The target is a BioF2-like acetyltransferase domain-containing protein from Gammaproteobacteria, possibly just one domain of it, and the binder is an 89-residue minibinder.

Target sequence: MTVHVRLVTQADKSIWNAYINDHPRATPYHHFGWVESVEQAYQHKNTSAIALCGDDVVGVLPCILMRRPLLRPAFCSLPYCDLGFLLADDSTTADKLLAFMKQQLLNVTGQTFQLRDYIDEPAPESQMEGQKVRMLLPLPATSEELMSGFKSKLRSQIRKSEKNGLRYEIHKNGNGLDDFYHIFAINMRKLGSPVHSKTWFQHIIENYKENSILSVVYSENVPVGAGITLSTGGVTSIPWASTVAQYNRLAPNMLLYWSLLKEACDNNMQTFDFGRSTFNEGTYRFKAQWGATPQLLNWYDALTQTQQDFSAQDNDERENVPQGKIRPIIEKVWAKLPLHVTTALGPRIRKHISL

Starting binder: MLSENQKLFLELFSEFLRVYPFSDEREKENLRKFRDAVRNGKAKVKFTKKDLELMRIVKEEGFSSPELLRRFRRRLLRLYRIYRRFFGR

In silico complex, binder last:
Amino acid sequence: MTVHVRLVTQADKSIWNAYINDHPRATPYHHFGWVESVEQAYQHKNTSAIALCGDDVVGVLPCILMRRPLLRPAFCSLPYCDLGFLLADDSTTADKLLAFMKQQLLNVTGQTFQLRDYIDEPAPESQMEGQKVRMLLPLPATSEELMSGFKSKLRSQIRKSEKNGLRYEIHKNGNGLDDFYHIFAINMRKLGSPVHSKTWFQHIIENYKENSILSVVYSENVPVGAGITLSTGGVTSIPWASTVAQYNRLAPNMLLYWSLLKEACDNNMQTFDFGRSTFNEGTYRFKAQWGATPQLLNWYDALTQTQQDFSAQDNDERENVPQGKIRPIIEKVWAKLPLHVTTALGPRIRKHISL
Amino acid sequence: MLSENQKLFLELFSEFLRVYPFSDEREKENLRKFRDAVRNGKAKVKFTKKDLELMRIVKEEGFSSPELLRRFRRRLLRLYRIYRRFFGR
């Protein structure tokens, strides 16, 4: 049985997604819609590889070529999210995929090849201190069962959000994107972070189709929280969620996350991935209250085999701006800019930040 | 108490264990233990629509091609990894 590796084409989309939907290590970011959306929104080239045995897909390596001003080309598997890395049926196929992609990087005189993987093996808490994890929750058969399994304090907080008059709307067709983007853009400005373009989210929704869900939480007619989930093969991830800070005492996050968890559970998803957190800090505790547990992330460079140092370059999701001596000044200046300025300039900066 | 889908799953799982050409006997034994845990009610399994569709195909055609064997193995391993991470020993 001979395994052949080549660059993916648009014609491979169907067989790629069929493989992703079955693979035990697949994440929603392995769906072809991710690399498609990166190309469409930011014009970075899809350099993904596919491994075939006859007509059968036996492995994939999703990858984007990042060209940045004044820097040598870089491969990332995958930018703008927590994960990527190859999927393969065996180690021989995995080795062929990596060797092929390393040669492709040399062909463009590239310098770095970041791989965003996770560690299956359980880790002691001492290994997780200061490290980035993803937070995973197994979903039971029904959303009624899910709700009954939460601690009473969590159930009370969800009821409180409803008693505060909050309601939500679920969208599978891109309705609500304007409300989501308004909330998201305001929040990113407040945090001093460059925002993704609205077009980025538009392409994600169009390319993921029924595998994307958008929830908006309203106080009366005012959108006060919103989030997007993506699903593949039985796993749902929530890459983007934001609330309007002035409404946070109404607990919009409680209703937002419940609405998306309920939707995932009722659509027969098996696992919910709350996304990246720093172990035992900030967003970690919010995710843990839902019953989610940590799994170590493993980002490294394929050429040097060097682990990425999260403590030097990385923050929690929404705040993934490197810590620095001038960063607080830049963030304060950014936060005072008019919204139309940050939404116009943000994407031009954001496209070059693979985090 | 086993649902009809769980009974079908266990039937197909047992046939898979019999016919699949395992190169690693440790994998086969681990999967056998997983199947026994499902049968005894010690492991809960949640099926996606894709799982149910594949089980229907295999029930109707058997493991008629190497591709169908590989697809079943991939879906089976997905269920096994959830069990191992959250529920298994």
């Amino acid at each position: 049985m001979t395994v052949h590796v080549r660059l993916v084409t648009q014609a491979d989309k169907s067989i790629w997604n069929a493989y992703i939907n079955d693979h035990p290590r697949a994440t929603p970011y392995h769906h072809f819609g991710w690399v498609e959306s990166v190309e469409q929104a930011y014009q970075h080239k899809n350099t993904s590889a596919i491994a075939l045995c006859g007509d059968d897909v036996v492995g994939v390596l999703p990858c984007i070529l990042m060209r940045r001003p004044l820097l040598r080309p870089a491969f990332c598997s995958l930018p703008y999210c927590d994960l990527g890395f190859l999927l393969a049926d065996d180690s021989t196929t995995a080795d062929k995929l990596l060797a092929f992609m390393k040669q492709q990087l040399l062909n463009v005189t590239g310098q770095t090849f970041q791989l965003r993987d996770y560690i299956d093996e359980p880790a002691p808490e001492s290994q997780m201190e200061g490290q980035k994890v993803r937070m995973l929750l197994p979903l039971p058969a029904t959303s009624e069962e899910l709700m009954s399994g939460f601690k009473s304090k969590l159930r009370s907080q969800i009821r409180k959000s409803e008693k505060n008059g909050l309601r939500y709307e679920i969208h599978k067709n891109g309705n609500g994107l304007d409300d989501f983007y308004h909330i998201f853009a305001i929040n990113m400005r407040k945090l001093g972070s460059p925002v993704h373009s609205k077009t980025w989210f538009q392409h994600i929704i169009e390319n993921y189709k029924e595998n994307s869900i958008l929830s908006v939480v309203y106080s009366e007619n005012v959108p006060v929280g919103a989030g997007i989930t993506l699903s593949t093969g039985g796993v749902t991830s929530i890459p983007w969620a934001s609330t309007v800070a002035q409404y946070n005492r109404l607990a919009p996050n409680m209703l937002l996350y419940w609405s998306l968890l309920k939707e995932a559970c009722d659509n027969n998803m098996q696992t919910f991935d709350f996304g990246r957190s720093t172990f035992n800090e900030g967003t970690y505790r919010f995710k843990a209250q839902w019953g989610a547990t940590p799994q170590l992330l493993n980002w490294y460079d394929a050429l040097t085999q060097t682990q990425q140092d999260f403590s030097a370059q990385d923050n929690d999701e929404r705040e993934n701006v490197p810590q620095g001596k001038i960063r607080p000044i830049i963030e304060k200046v950014w936060a005072k800019l008019p919204l139309h300025v940050t939404t116009a300039l943000g994407p031009r900066i954001r496209k070059h930040i693979s985090l | 108490m086993l649902s009809e889908n769980q009974k079908l799953f266990l039937e197909l799982f047992s046939e898979f264990l019999r016919v699949y050409p395992f190169s690693d006997e440790r994998e086969k034994e681990n999967l056998r233990k997983f199947r026994d845990a499902v049968r005894n009610g010690k492991a809960k399994v949640k099926f996606t629509k894709k799982d149910l569709e594949l089980m229907r195909i295999v029930k109707e055609e058997g493991f008629s091609s190497p591709e169908l064997l590989r697809r079943f193995r991939r879906r089976l391993l997905r269920l096994y990894r959830i069990y191992r991470r959250f529920f298994g020993r």

The target's site combines acidic residues (D22, D56, D89, D120), nonpolar surfaces (P24, L136, P138) and loops around P140 and Q270. The binder meets it mainly with helix 4 and the loop before helix 3. All structures and binding effects here are computed, not measured, and may be mistaken.

## Variant 1

Problem: What happens when binder helix 4 receives both R74→K and I82→V?

Solution: Predicted binding is greatly reduced. R74 packs against target Y19 and D22, hydrogen-bonds to the V57 backbone and forms a salt bridge with D89, while I82 rests on Q270. The variant cannot be placed reliably, so its contacts are unknown. Lysine keeps the charge but lacks arginine's branched hydrogen-bonding tip, though either substitution could be responsible.

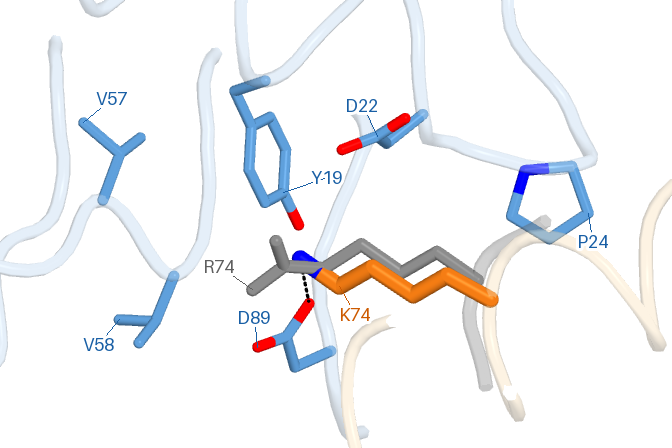
Binder R74→K near target Y19, D22, V57 and D89, with the old side chain gray, the new one orange and target residues blue. Dashes in these pictures mark polar contacts in a single prediction; the text counts only contacts that most of the models share.

## Variant 2

Problem: How does R70→Q, a turn earlier on helix 4, compare with the start?

Solution: It scores below the starting design. The arginine's salt bridge to target D56 disappears, and glutamine only grazes D89. A neutral amide seems a poor replacement for a positive charge beside these aspartates.

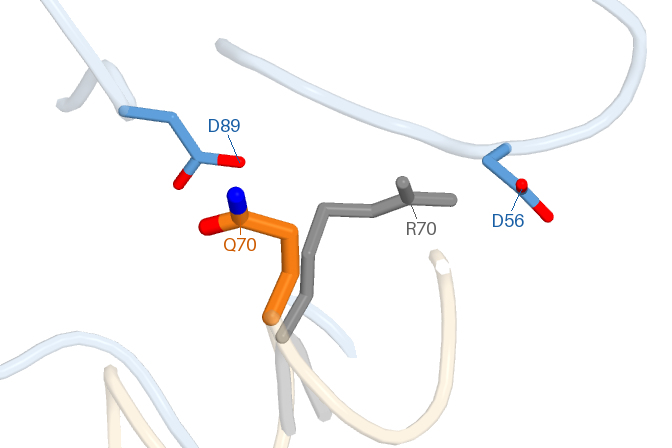
Binder R70→Q with target D56 and D89.

## Variant 3

Problem: What does K46→M do in the binder's loop?

Solution: It is predicted to diminish binding sharply. Lysine hydrogen-bonds to the backbone of target P140, C265 and M269, and packs against P140, A141, N268 and M269. Methionine retains only the A141 packing and the main-chain bond to Q270. It has similar reach, but cannot donate hydrogen bonds to backbone carbonyls, which probably explains the loss.

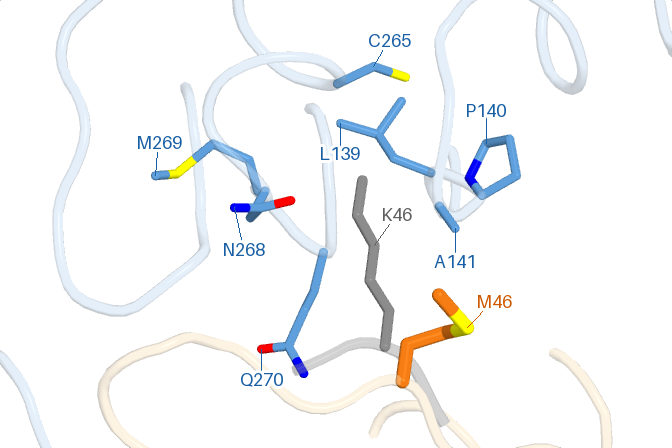
Binder K46→M with target P140, A141, C265 and M269.

## Variant 4

Problem: On helix 4, what comes of pairing the smaller L77→V with the larger F86→W?

Solution: The pair scores far below the start. Valine still touches target P24, and tryptophan adds L137 to the existing L136 and P138 contacts, but binder F87 loses P138. The bulkier ring may displace its neighbor, or valine may weaken the helix; their effects cannot be separated.

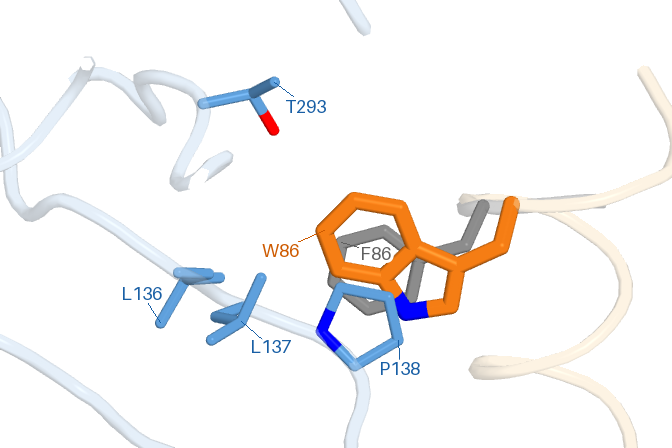
Binder F86→W with target L136, L137 and P138.

## Variant 5

Problem: How does the binder respond to R81→L on helix 4?

Solution: Predicted binding is improved. Arginine hydrogen-bonds to target Y118 and the P24 backbone and pairs with D120, but it also sits near the like-charged R25. Leucine keeps only the packing on P24. Relief from repulsion may outweigh the lost polar bonds. This becomes the working design.

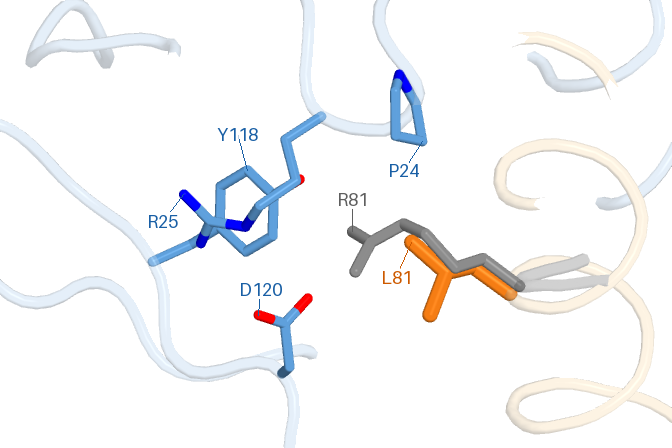
Binder R81→L with target P24, R25, Y118 and D120.

## Variant 6

Problem: With L81 in place, what is the effect of K46→Q in the loop?

Solution: This substitution is predicted to diminish binding. Glutamine holds the packing on target P140 and A141 and the main-chain bond to Q270, but gives up N268, M269 and the hydrogen bond to P140. Binder L81 also loses P24. A shorter, neutral donor apparently cannot stand in for lysine.

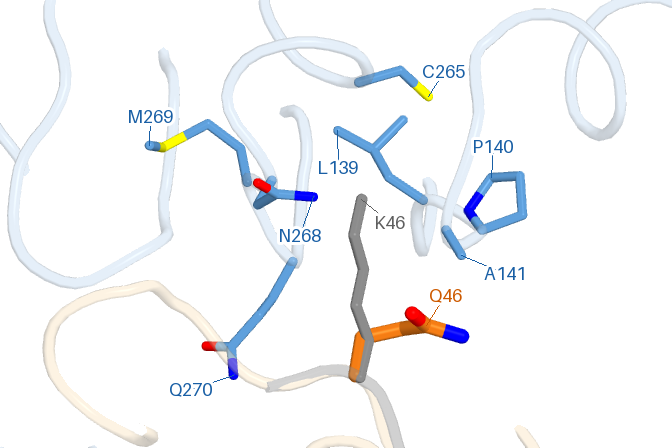
Binder K46→Q with target P140, A141, N268 and M269.

## Variant 7

Problem: What follows from E29→R on helix 2 together with R85→F on helix 4?

Solution: Predicted binding is essentially unchanged. Position 29 has no lasting target contact either way. Phenylalanine gives up arginine's hydrogen bonds to target T293 and P294, keeps L136 and Q295, and adds packing on P122 and T293. Broader packing may offset the lost bonds. Neither substitution is kept.

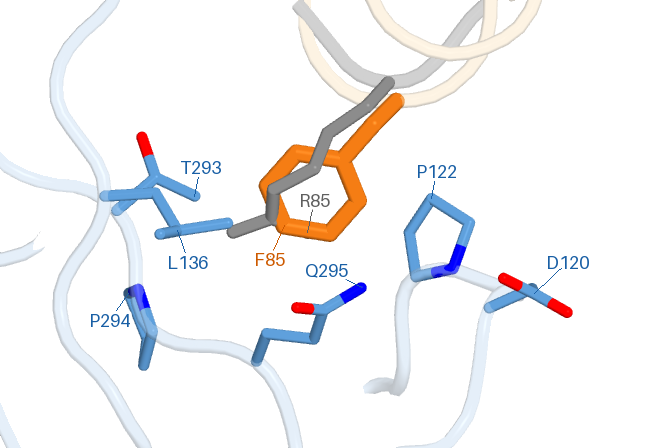
Binder R85→F with target P122, L136, T293 and Q295.

## Variant 8

Problem: Where does the binder stand with K46→A in the loop and R74→K on helix 4?

Solution: It scores far below the working design, with no trustworthy bound arrangement. Alanine is too short to reach the target backbone around P140 and M269 as lysine does, and the arginine contacts at V57 and D89 are disturbed too, at least in principle. R74→K now features in both unplaceable variants, but never alone.

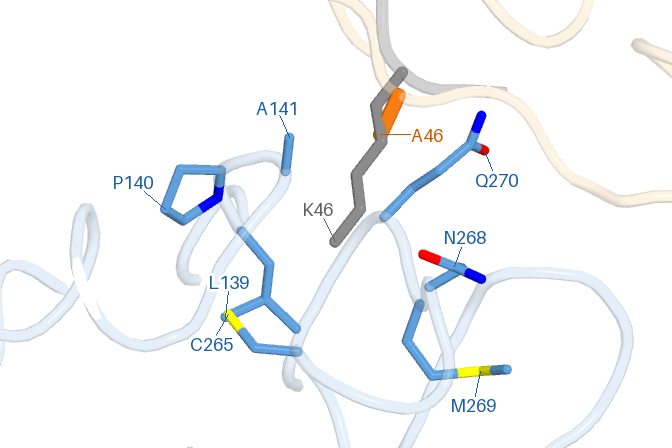
Binder K46→A with target P140, A141, N268 and M269.

## Variant 9

Problem: What does R84→Q, late in helix 4, change?

Solution: Predicted binding stays about level. Arginine only brushes target D120, and glutamine makes no persistent contact, so there seems little to lose. The working design retains R84.

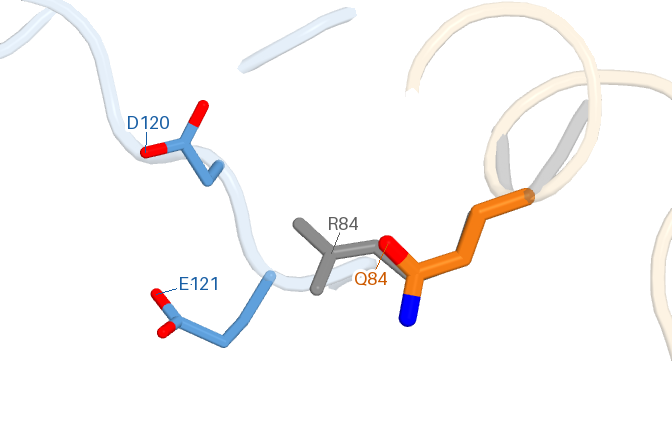
Binder R84→Q with target D120 and E121.

## Variant 10

Problem: And if these helix 4 neighbors change together, as R84→E and R85→L?

Solution: Predicted binding is reduced. Glutamate finds no steady partner and puts negative charge near target D120 and E121. Leucine loses the hydrogen bonds to T293 and P294 and scarcely reaches L136 and Q295, lacking phenylalanine's broad packing. Either change could account for the drop.

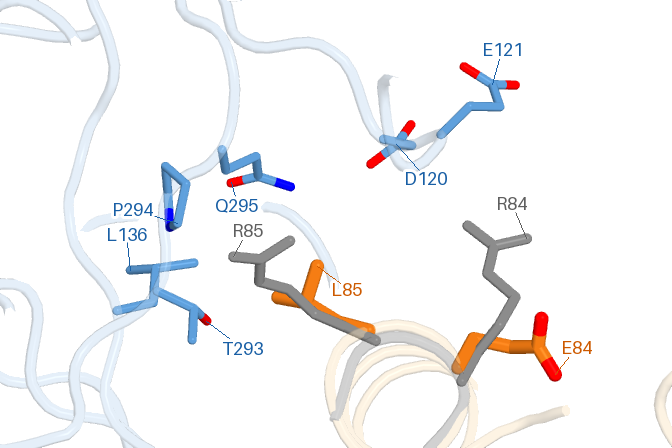
Binder R84→E and R85→L with target D120, L136, T293 and Q295.

## Variant 11

Problem: How do R18→K on helix 1 and L79→H on helix 4 fare?

Solution: Together they are predicted to boost binding. Neither residue at 18 contacts the target steadily. Leucine 79 only skims target Q270, whereas histidine hydrogen-bonds to it, and binder D51 loses its own bond there. Binder R74 gains a salt bridge to D22, and I82 gains packing on T271. Histidine's polar ring plausibly suits the Q270 amide, though its effect is not isolated. Both substitutions join the working design.

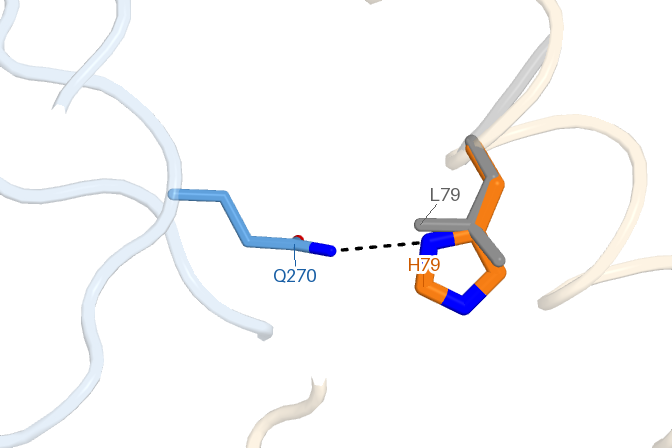
Binder L79→H with target Q270.

## Variant 12

Problem: What about T48→R in the loop with K50→D on helix 3?

Solution: The variant scores about even with the working design. Arginine extends threonine's packing on target Q270 to G234, N268 and M269, and hydrogen-bonds to the N268 backbone. Aspartate replaces packing on N21 with a hydrogen bond. Meanwhile, binder K46 and R75 lose their bonds to the C265 and N21 backbones, respectively, so gains and losses may cancel. The pair is not carried forward.

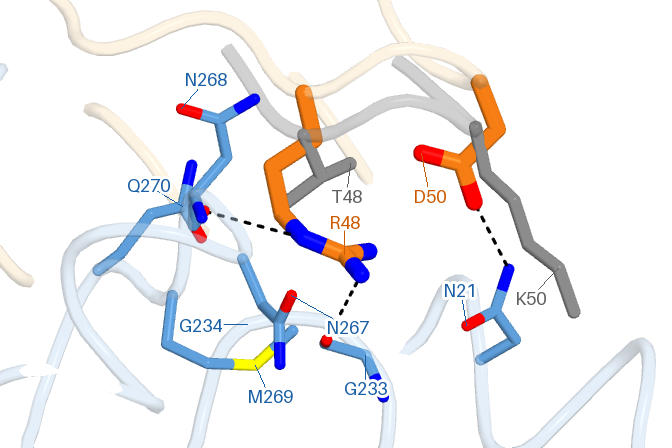
Binder T48→R and K50→D with target N21, G234, N268 and Q270.

## Variant 13

Problem: What does R74→Y do on helix 4?

Solution: Predicted binding falls steeply. Tyrosine packs on target D22, H23 and P24 and hydrogen-bonds to D89, but loses the D22 and D89 salt bridges, the V57 backbone bond and the Y19 packing. Binder R70 also parts from D56. This acidic patch appears to need arginine's charge and, judging tentatively from the lysine variants, its shape.

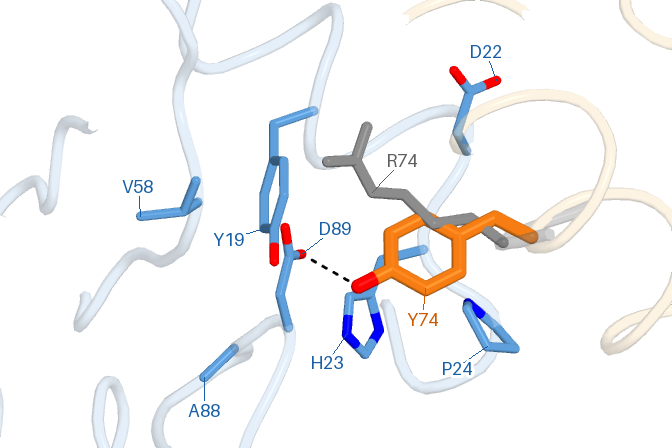
Binder R74→Y with target Y19, D22, P24 and D89.

## The resulting design

The best design is variant 11, carrying R18→K, L79→H and R81→L. Its interface is modelled with confidence, and its predicted binding is much improved over the start.

Final binder: MLSENQKLFLELFSEFLKVYPFSDEREKENLRKFRDAVRNGKAKVKFTKKDLELMRIVKEEGFSSPELLRRFRRRLLRHYLIYRRFFGR

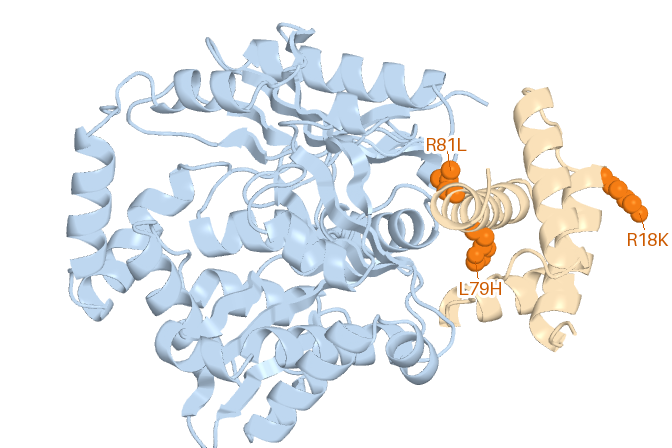
The final complex, with the target pale blue, the binder pale orange and side chains that differ from the start as orange spheres.

## What this target wants

The predictions favor lysine at binder 46, donating hydrogen bonds to the target backbone at P140, C265 and M269, and arginines at 70 and 74, facing D56, D22 and D89. They prefer leucine to arginine at 81, near target P24 and R25. Histidine at 79, tested only alongside K18, offers Q270 a polar partner. At 85, arginine or phenylalanine appears acceptable, while F86 and F87 cover the nonpolar L136 and P138 surface.

The predictions argue against neutral replacements at 46, 70 and 74, and against the pairs V77 with W86, E84 with L85, and K74 with V82. Extra contacts alone do not ensure better predicted binding, especially when they cost a neighbor its hold.